Scientist: Which surface of the target does this nanobody cover? The target is the guanine nucleotide exchange domain of a translation elongation factor EF1B beta/delta protein.

Target: MICVGHVVVKYKVTLDQPEDGSPDYEGIASVISDFEEVQEVEVKPLAFGMMYIEVQAVLGEGEGIVDGFEDKVKQVDDLVGQIEALEMGRL

Starting nanobody: EVQLVESGGGLVQPGGSLTLSCAASGFTFSLTAMAWYRQAPGKKRELVAFIETGHIRAYMDSVKGRFTISRDNAKNSVYLQMNSLRAEDTAVYYCAAEAPGTTETSWGQGTLVTVSS

Backbone model:
């Protein structure tokens, strides 16, 4: 088996907004930070008083690995909306 | 000077659809986050949908799956497609912009959406 290298991906994770109050950004970020693939997580300002969660992960390049990770992140909370790769680099 | 002009509001039956438009001028639209807010009588103005300069969108949970925000940077316009409308969606809808380099929000005049039989 030939092991293809890993990629470092920096994600922007955006949350949908509850009817009242704001999302638990820090709580959601904490759950994401515990994932094996995740190196760093940071809650950053977005706009209109909203924040986003920046996630840096190291992922294998195998079929379905990236999609599987992104699905795992989306399942952390019903409010997780969109996940966008900002940067990507080979190791 | 920042100008935001909403249009497309009106009377619509429950389950119906409506498209709101907001024409923007007086700032660098492509670098500006845009949003739709709404305010029903006796309620606070609340965020409905948000679109940043890229592809990222966010929605109030109650409208997710029914409303779609989009932008056209060539036309300096932002849109709100509203489907499966309900009586509780009745409100004045406002276009909002957060100016580059500030947290100050600019507002349009609003456009009234009435959802009634």
């Amino acid at each position: 088996m030939i092991c293809v290298g890993h990629v470092v991906v920096k994600y922007k994770v955006t949350l949908d907004q509850p009817e009242d109050g704001s999302p638990d950004y820090e709580g959601i970020a904490s759950v994401i930070s515990d994932f094996e693939e995740v190196q760093e997580v940071e809650v950053k300002p977005l706009a209109f008083g909203m924040m986003y969660i920046e996630v840096q992960a190291v992922l294998g390049e195998g079929e379905g690995i990236v999609d599987g990770f992104e699905d795992k992140v989306k399942q952390v909370d019903d409010l997780v909306g969109q996940i966008e790769a900002l940067e990507m680099g080979r190791l | 000077e920042v100008q935001l002009v909403e249009s497309g509001g009106g009377l619509v039956q429950p389950g119906g659809s409506l498209t709101l438009s907001c024409a923007a001028s007086g700032f660098t639209f492509s670098l500006t986050a845009m949003a739709w807010y709404r305010q029903a009588p006796g309620k606070k103005r609340e965020l409905v949908a948000f679109i940043e300069t890229g592809h990222i969108r966010a929605y109030m949970d109650s409208v997710k799956g029914r409303f779609t925000i989009s932008r056209d940077n060539a036309k300096n316009s932002v849109y709100l497609q509203m489907n499966s409308l309900r009586a509780e969606d009745t409100a004045v809808y406002y276009c909002a912009a957060e100016a580059p380099g500030t947290t100050e929000t600019s507002w349009g005049q609003g456009t009234l959406v009435t959802v009634s039989s």

Colleague: It covers a hydrophobic patch of target Leu46, Ala47, Phe48 and Met50, and a polar stretch including Lys12, Thr14, Asp16, Gln17, Glu19, Gln82 and Glu84. Numbering runs sequentially along each chain, not by an antibody scheme. All structures and binding effects here are computed, not measured.

Scientist: What does the binder swap p.Thr105Lys do in CDR3?

Colleague: Predicted affinity is essentially unchanged. Lysine rests against target Phe48 just as threonine does. The starting design remains the parent sequence, the best so far, on which each step builds.

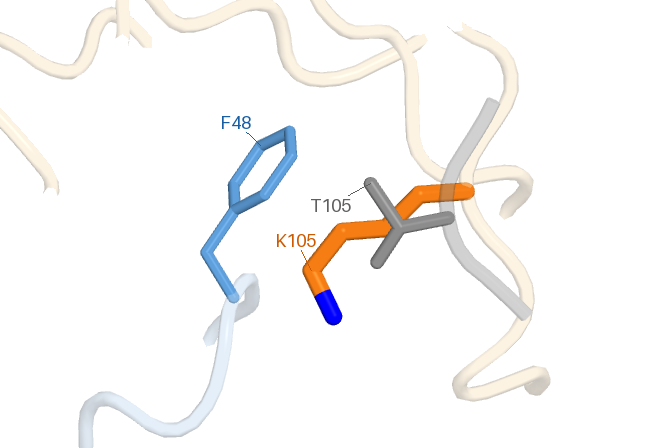
The p.Thr105Lys swap beside target Phe48, with the old side chain gray, the new one orange and the target blue. Each close-up shows one of several predicted models, with close polar atoms joined by dashes; some don't hold up in repeat predictions, and the text doesn't count them.

Scientist: And p.Ala33Tyr, in CDR1?

Colleague: That is a predicted gain, and it enters the parent sequence. Alanine only grazes target Ala47 and Phe48, whereas tyrosine lies against Leu46 and Ala47. The ring probably covers hydrophobic surface that a methyl group cannot reach.

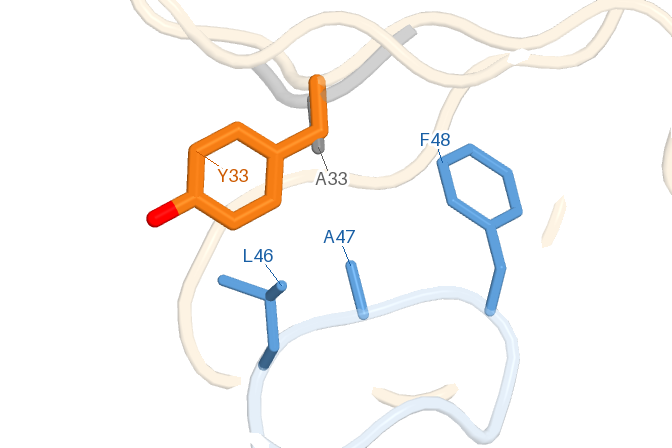
The p.Ala33Tyr swap with target Leu46, Ala47 and Phe48.

Scientist: What about p.Arg57Ser + p.Tyr59Asn in CDR2?

Colleague: Predicted affinity decreases sharply. In the parent sequence, Arg57 makes a backbone hydrogen bond to target Gln82, and Tyr59 makes them to target Asp16 and Gln17. The variant cannot be placed reliably, so the cause is unclear.

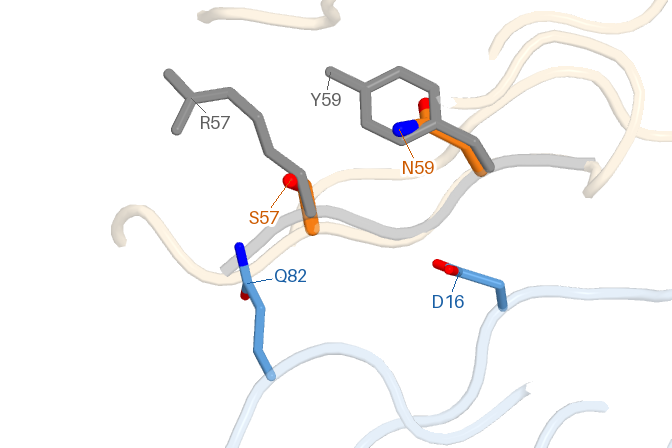
The p.Arg57Ser + p.Tyr59Asn pair with target Asp16 and Gln82.

Scientist: How does p.Ala58Arg + p.Tyr59Lys fare?

Colleague: It underperforms badly in silico, with no dependable binding geometry. Binder Ala58 skims target Thr14, Leu15 and Asp16. Two long, positive side chains may fit poorly here despite the nearby aspartate.

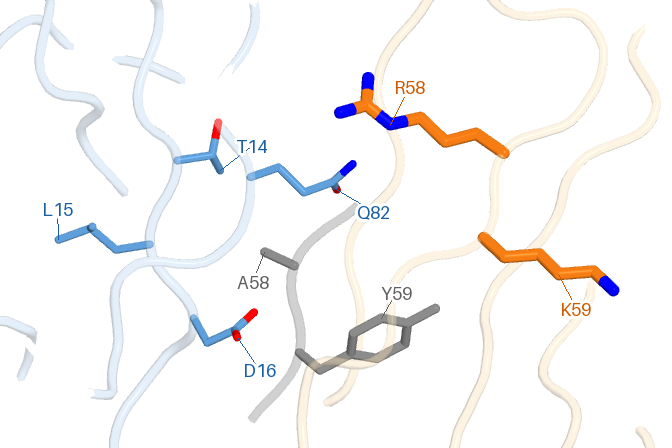
The p.Ala58Arg + p.Tyr59Lys variant overlaid on the parent pose, near target Thr14, Leu15, Asp16 and Gln82.

Scientist: Suppose the step is p.Phe50Ser + p.Arg57Lys.

Colleague: The predicted loss is large. Phe50 in CDR2 touches all four residues of the target's hydrophobic patch, while serine hardly reaches Phe48 and Met50. Binder Lys57 keeps the backbone bond to target Gln82, so the missing ring is the likelier cause.

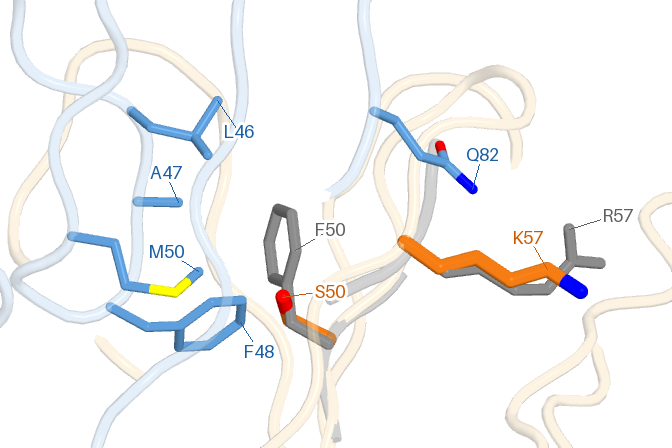
The p.Phe50Ser + p.Arg57Lys pair with target Leu46, Ala47, Phe48, Met50 and Gln82.

Scientist: And p.His55Gly + p.Arg57Thr?

Colleague: This pair is predicted to strengthen binding, and both swaps carry forward. Glycine gives up histidine's faint contact with target Gln82, while threonine retains the backbone bond to it. The contacts don't explain the gain, though glycine might ease the CDR2 turn.

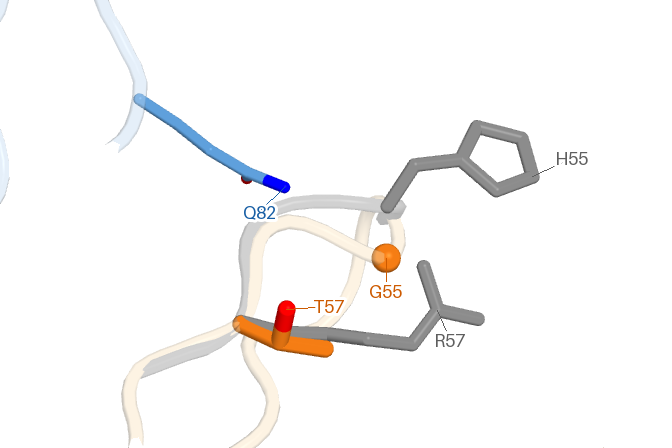
The p.His55Gly + p.Arg57Thr pair beside target Gln82.

Scientist: What comes of p.Phe50Tyr + p.Thr57Gln?

Colleague: A large predicted loss. Glutamine preserves the bond to target Gln82, but tyrosine loses target Ala47, and binder Ala96 loses target Phe48. A hydroxyl may suit this greasy patch poorly, although either swap could be responsible.

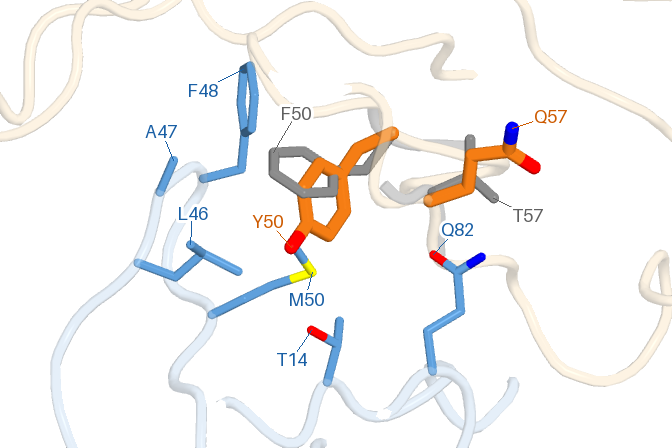
The p.Phe50Tyr + p.Thr57Gln pair with target Leu46, Ala47, Phe48, Met50 and Gln82.

Scientist: How about p.Met34Leu + p.Ala96Leu, spanning CDR1 and CDR3?

Colleague: Predicted affinity decreases. Binder position 34 stays peripheral and Leu96 still meets target Phe48, but framework residues Tyr37 and Leu47 lose that ring. The larger side chain at 96 may nudge it away from them.

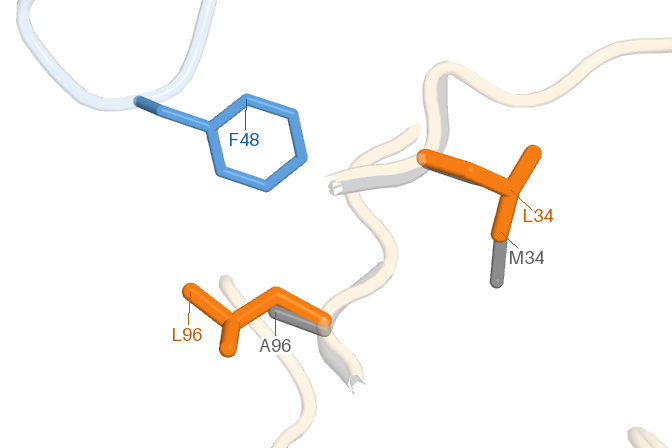
The p.Met34Leu + p.Ala96Leu pair around target Phe48.

Scientist: And p.Tyr33Ile + p.Tyr59Ile?

Colleague: Together they are predicted to weaken binding greatly. One tyrosine covers target Leu46 and Ala47, and the other bonds to Asp16 and Gln17. Without a trustworthy model of the variant complex, their effects can't be separated.

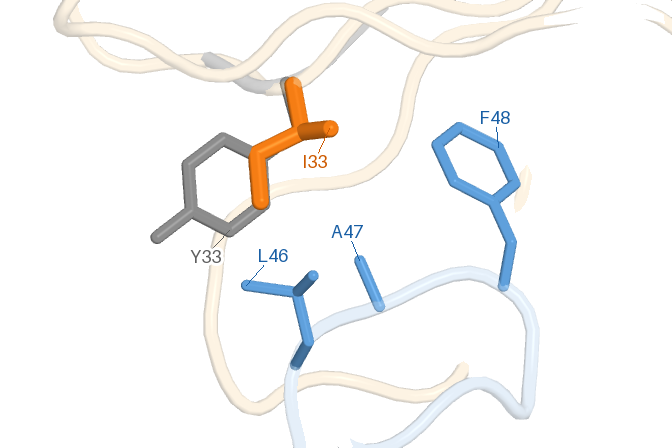
The p.Tyr33Ile swap with target Leu46, Ala47 and Phe48.

Scientist: What does p.Ala58Tyr + p.Tyr59Leu do?

Colleague: It underperforms heavily in silico. The new tyrosine hydrogen-bonds to target Lys12 and contacts Thr14, Leu46 and Met50. However, the backbone bonds at binder position 59 vanish, and binder Ile56 leaves target Thr14, Gln82 and Glu84. The added bulk may pry CDR2 out of place.

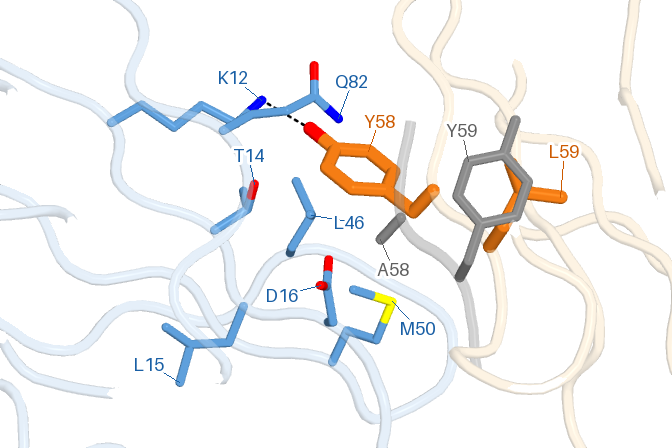
The p.Ala58Tyr + p.Tyr59Leu pair with target Lys12, Thr14, Asp16, Leu46 and Met50.

Scientist: What about p.Ala58Lys + p.Glu98Gln?

Colleague: Predicted affinity decreases steeply, and the binding mode becomes uncertain. Glu98 in CDR3 lies against target Ala47 and Phe48 and hydrogen-bonds to the latter's backbone. Glutamine could in principle do likewise, so crowding by lysine is plausible but unproven.

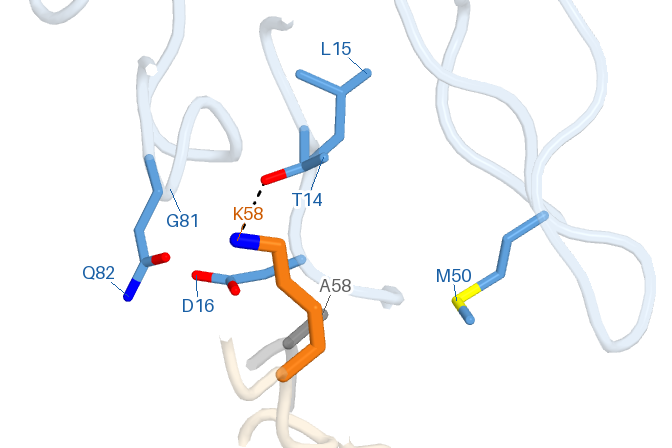
The p.Ala58Lys swap near target Thr14, Leu15, Asp16 and Met50.

Scientist: And the step p.Met34Ile + p.Phe50Trp?

Colleague: It brings a large predicted loss, with no convincing docked arrangement. Binder Met34 merely brushes target Phe48, whereas binder Phe50 sits squarely on the hydrophobic patch, where tryptophan may be too big.

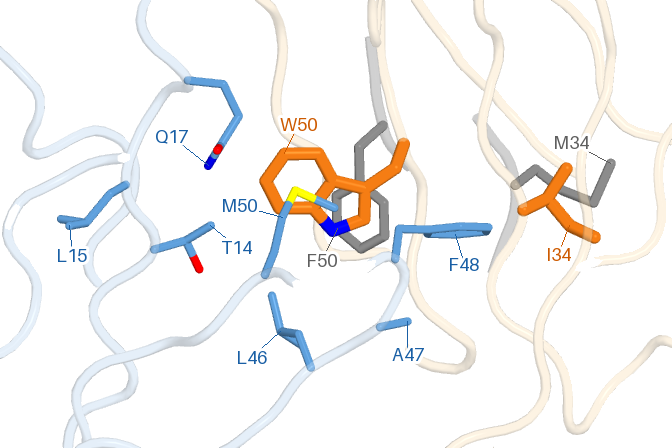
The p.Met34Ile + p.Phe50Trp pair with target Leu46, Ala47, Phe48 and Met50.

Scientist: Within CDR3, how does p.Ala97Gly + p.Glu98Phe fare?

Colleague: It is predicted to weaken binding severely, leaving the pose unresolved. Binder Ala97 scarcely meets target Phe48, but glycine may loosen the loop, and phenylalanine's side chain cannot replace glutamate's hydrogen bond to the target backbone.

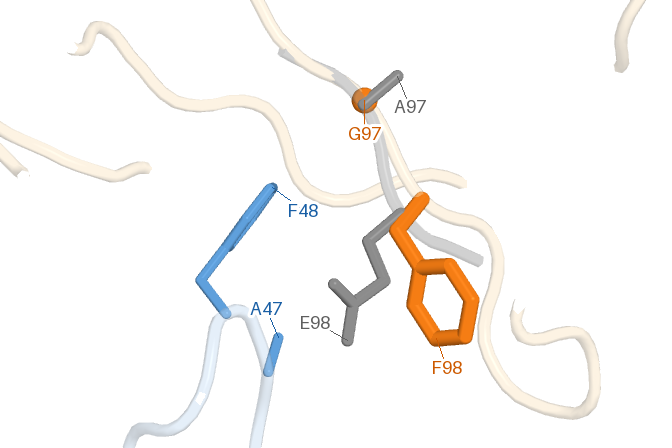
The p.Ala97Gly + p.Glu98Phe variant overlaid on the parent pose, beside target Ala47 and Phe48.

Scientist: What of p.Ala35Phe + p.Tyr59Gln?

Colleague: Predicted affinity decreases greatly, and no reliable complex emerges. Ala35 in CDR1 already touches target Phe48, so a ring might clash there. Replacing binder Tyr59 could also disturb its bonds to target Asp16 and Gln17.

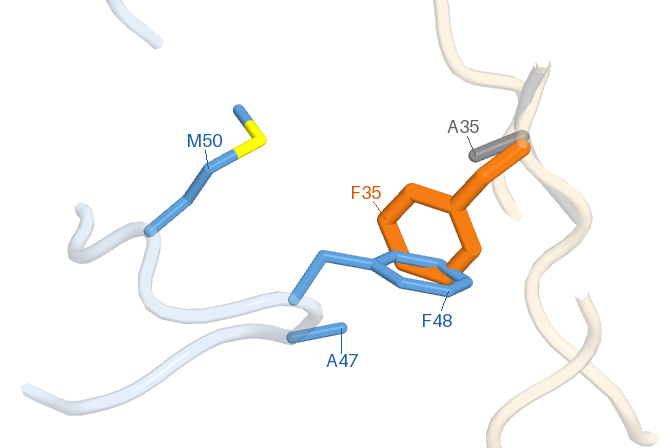
The p.Ala35Phe swap overlaid on the parent pose, with target Ala47, Phe48 and Met50.

Scientist: And p.Thr105Trp alone?

Colleague: That is a large predicted loss. Tryptophan keeps threonine's contact with target Phe48, but binder Leu47 loses its own. Since flexible lysine is tolerated here in the starting design, rigid bulk may be the problem.

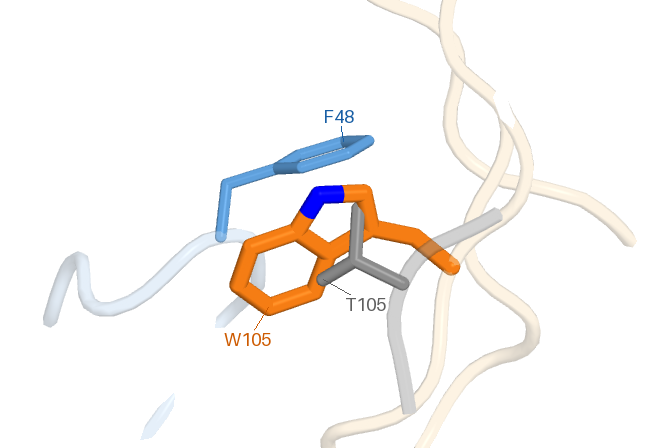
The p.Thr105Trp swap beside target Phe48.

Scientist: What does p.Ala58Arg do by itself?

Colleague: It underperforms by a wide margin in silico and has no credible pose, even with binder Tyr59 intact. Alanine's light contact with target Thr14, Leu15, Asp16 and Met50 probably reflects a space too tight for arginine.

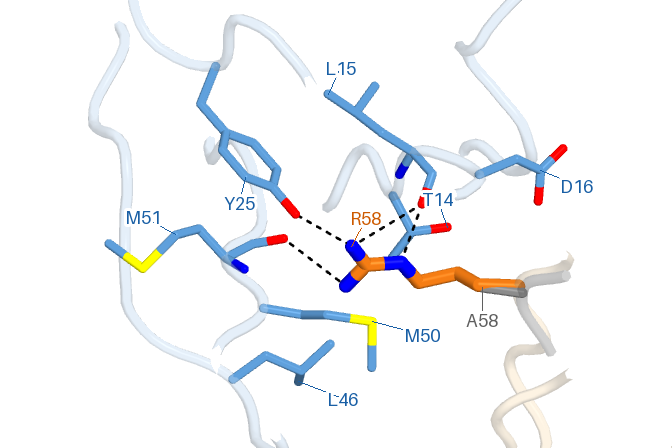
The p.Ala58Arg swap among target Thr14, Leu15, Asp16 and Met50.

Scientist: How about p.Met34Trp + p.Ala97Val?

Colleague: Predicted affinity increases, and both swaps join the parent sequence. Each position still only grazes target Phe48. Binder Tyr33 gains contact with that ring, while binder Glu98 loses target Ala47. The pair may act indirectly, by adjusting how the loops sit.

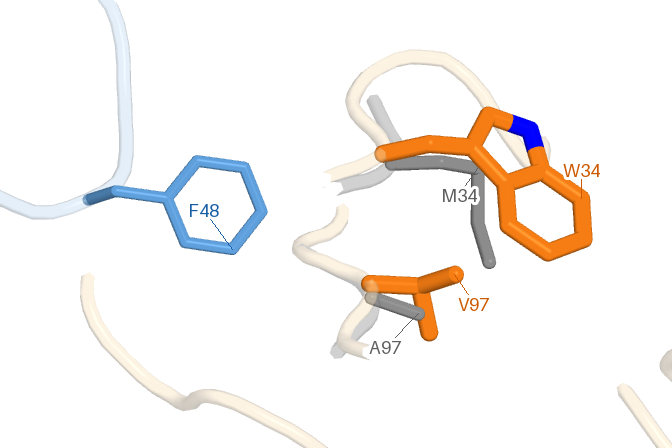
The p.Met34Trp + p.Ala97Val pair near target Phe48.

Scientist: And p.Glu52Phe + p.Ile56Thr in CDR2?

Colleague: The predicted loss is large, and the variant's placement is doubtful. Phenylalanine cannot form glutamate's salt bridge with target Lys12, and threonine offers less nonpolar surface than isoleucine to target Thr14, Gln82 and Glu84. Either could matter.

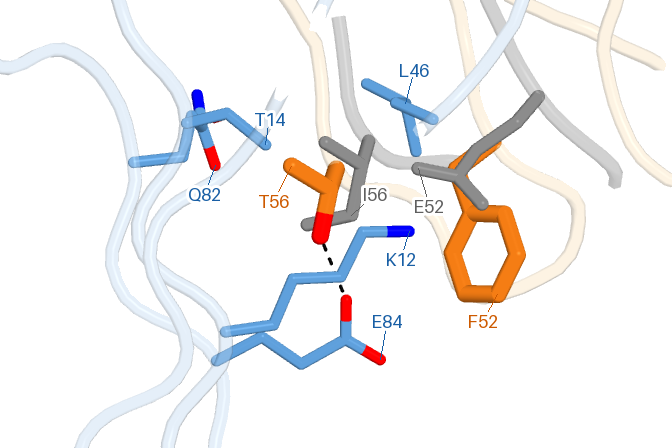
The p.Glu52Phe + p.Ile56Thr pair with target Lys12, Thr14, Gln82 and Glu84.

Scientist: What happens with p.Tyr33Lys + p.Ile56Ala?

Colleague: It is predicted to weaken binding substantially. Lysine hydrogen-bonds to the backbone of target Leu46 and touches Ala47, but gives up tyrosine's packing against Leu46 and Phe48. Alanine hardly reaches target Gln82 and Glu84, and binder Tyr37 and Leu47 lose target Phe48. The new contacts apparently cannot repay the lost packing.

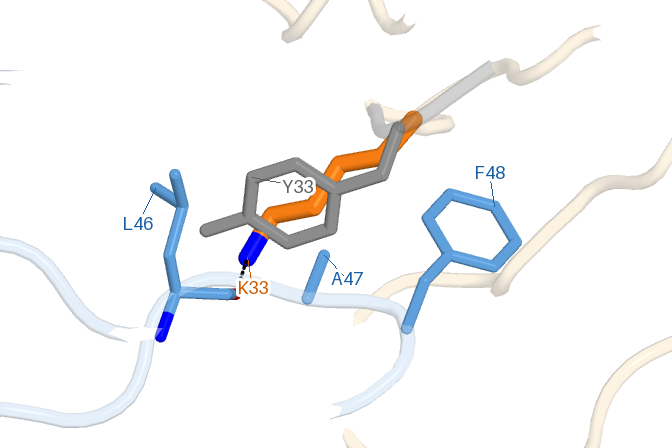
The p.Tyr33Lys swap with target Leu46, Ala47 and Phe48.

Scientist: Which design comes out best?

Colleague: The one carrying p.Ala33Tyr + p.Met34Trp + p.His55Gly + p.Arg57Thr + p.Ala97Val. It far outperforms the start in silico, with a confidently modelled interface.

Its sequence: EVQLVESGGGLVQPGGSLTLSCAASGFTFSLTYWAWYRQAPGKKRELVAFIETGGITAYMDSVKGRFTISRDNAKNSVYLQMNSLRAEDTAVYYCAVEAPGTTETSWGQGTLVTVSS

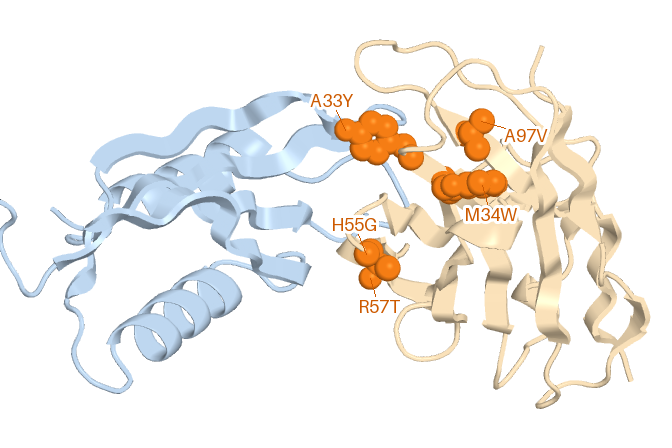
The whole final complex, with the target pale blue, the binder pale orange and side chains that differ from the start as orange spheres.

Scientist: So what does this target want from a binder?

Colleague: The predictions favor a snug enclosure of target Phe48 by binder Tyr33, Ala35, Tyr37, Leu47, Phe50, Ala96, Glu98 and Thr105. Tyrosine at 33 and phenylalanine at 50 spread over the adjoining hydrophobic patch, and Glu98 bonds to the target backbone. Binder Trp34 with Val97, and Gly55 with Thr57, are favored as pairs.

On the polar side, they favor an acid at binder position 52 for target Lys12, a sizeable hydrophobic side chain at binder 56, and backbone bonds from binder Thr57, Tyr59 and Asp61. Framework Ser62 and Lys64 add bonds to target Glu19 and Asp16, respectively.

They disfavor bulk at binder position 58 and tryptophan at 105. Enlarging binder Ala35 or Ala96, or replacing Phe50 or Tyr59, also looks unfavorable, though that evidence comes only from paired swaps.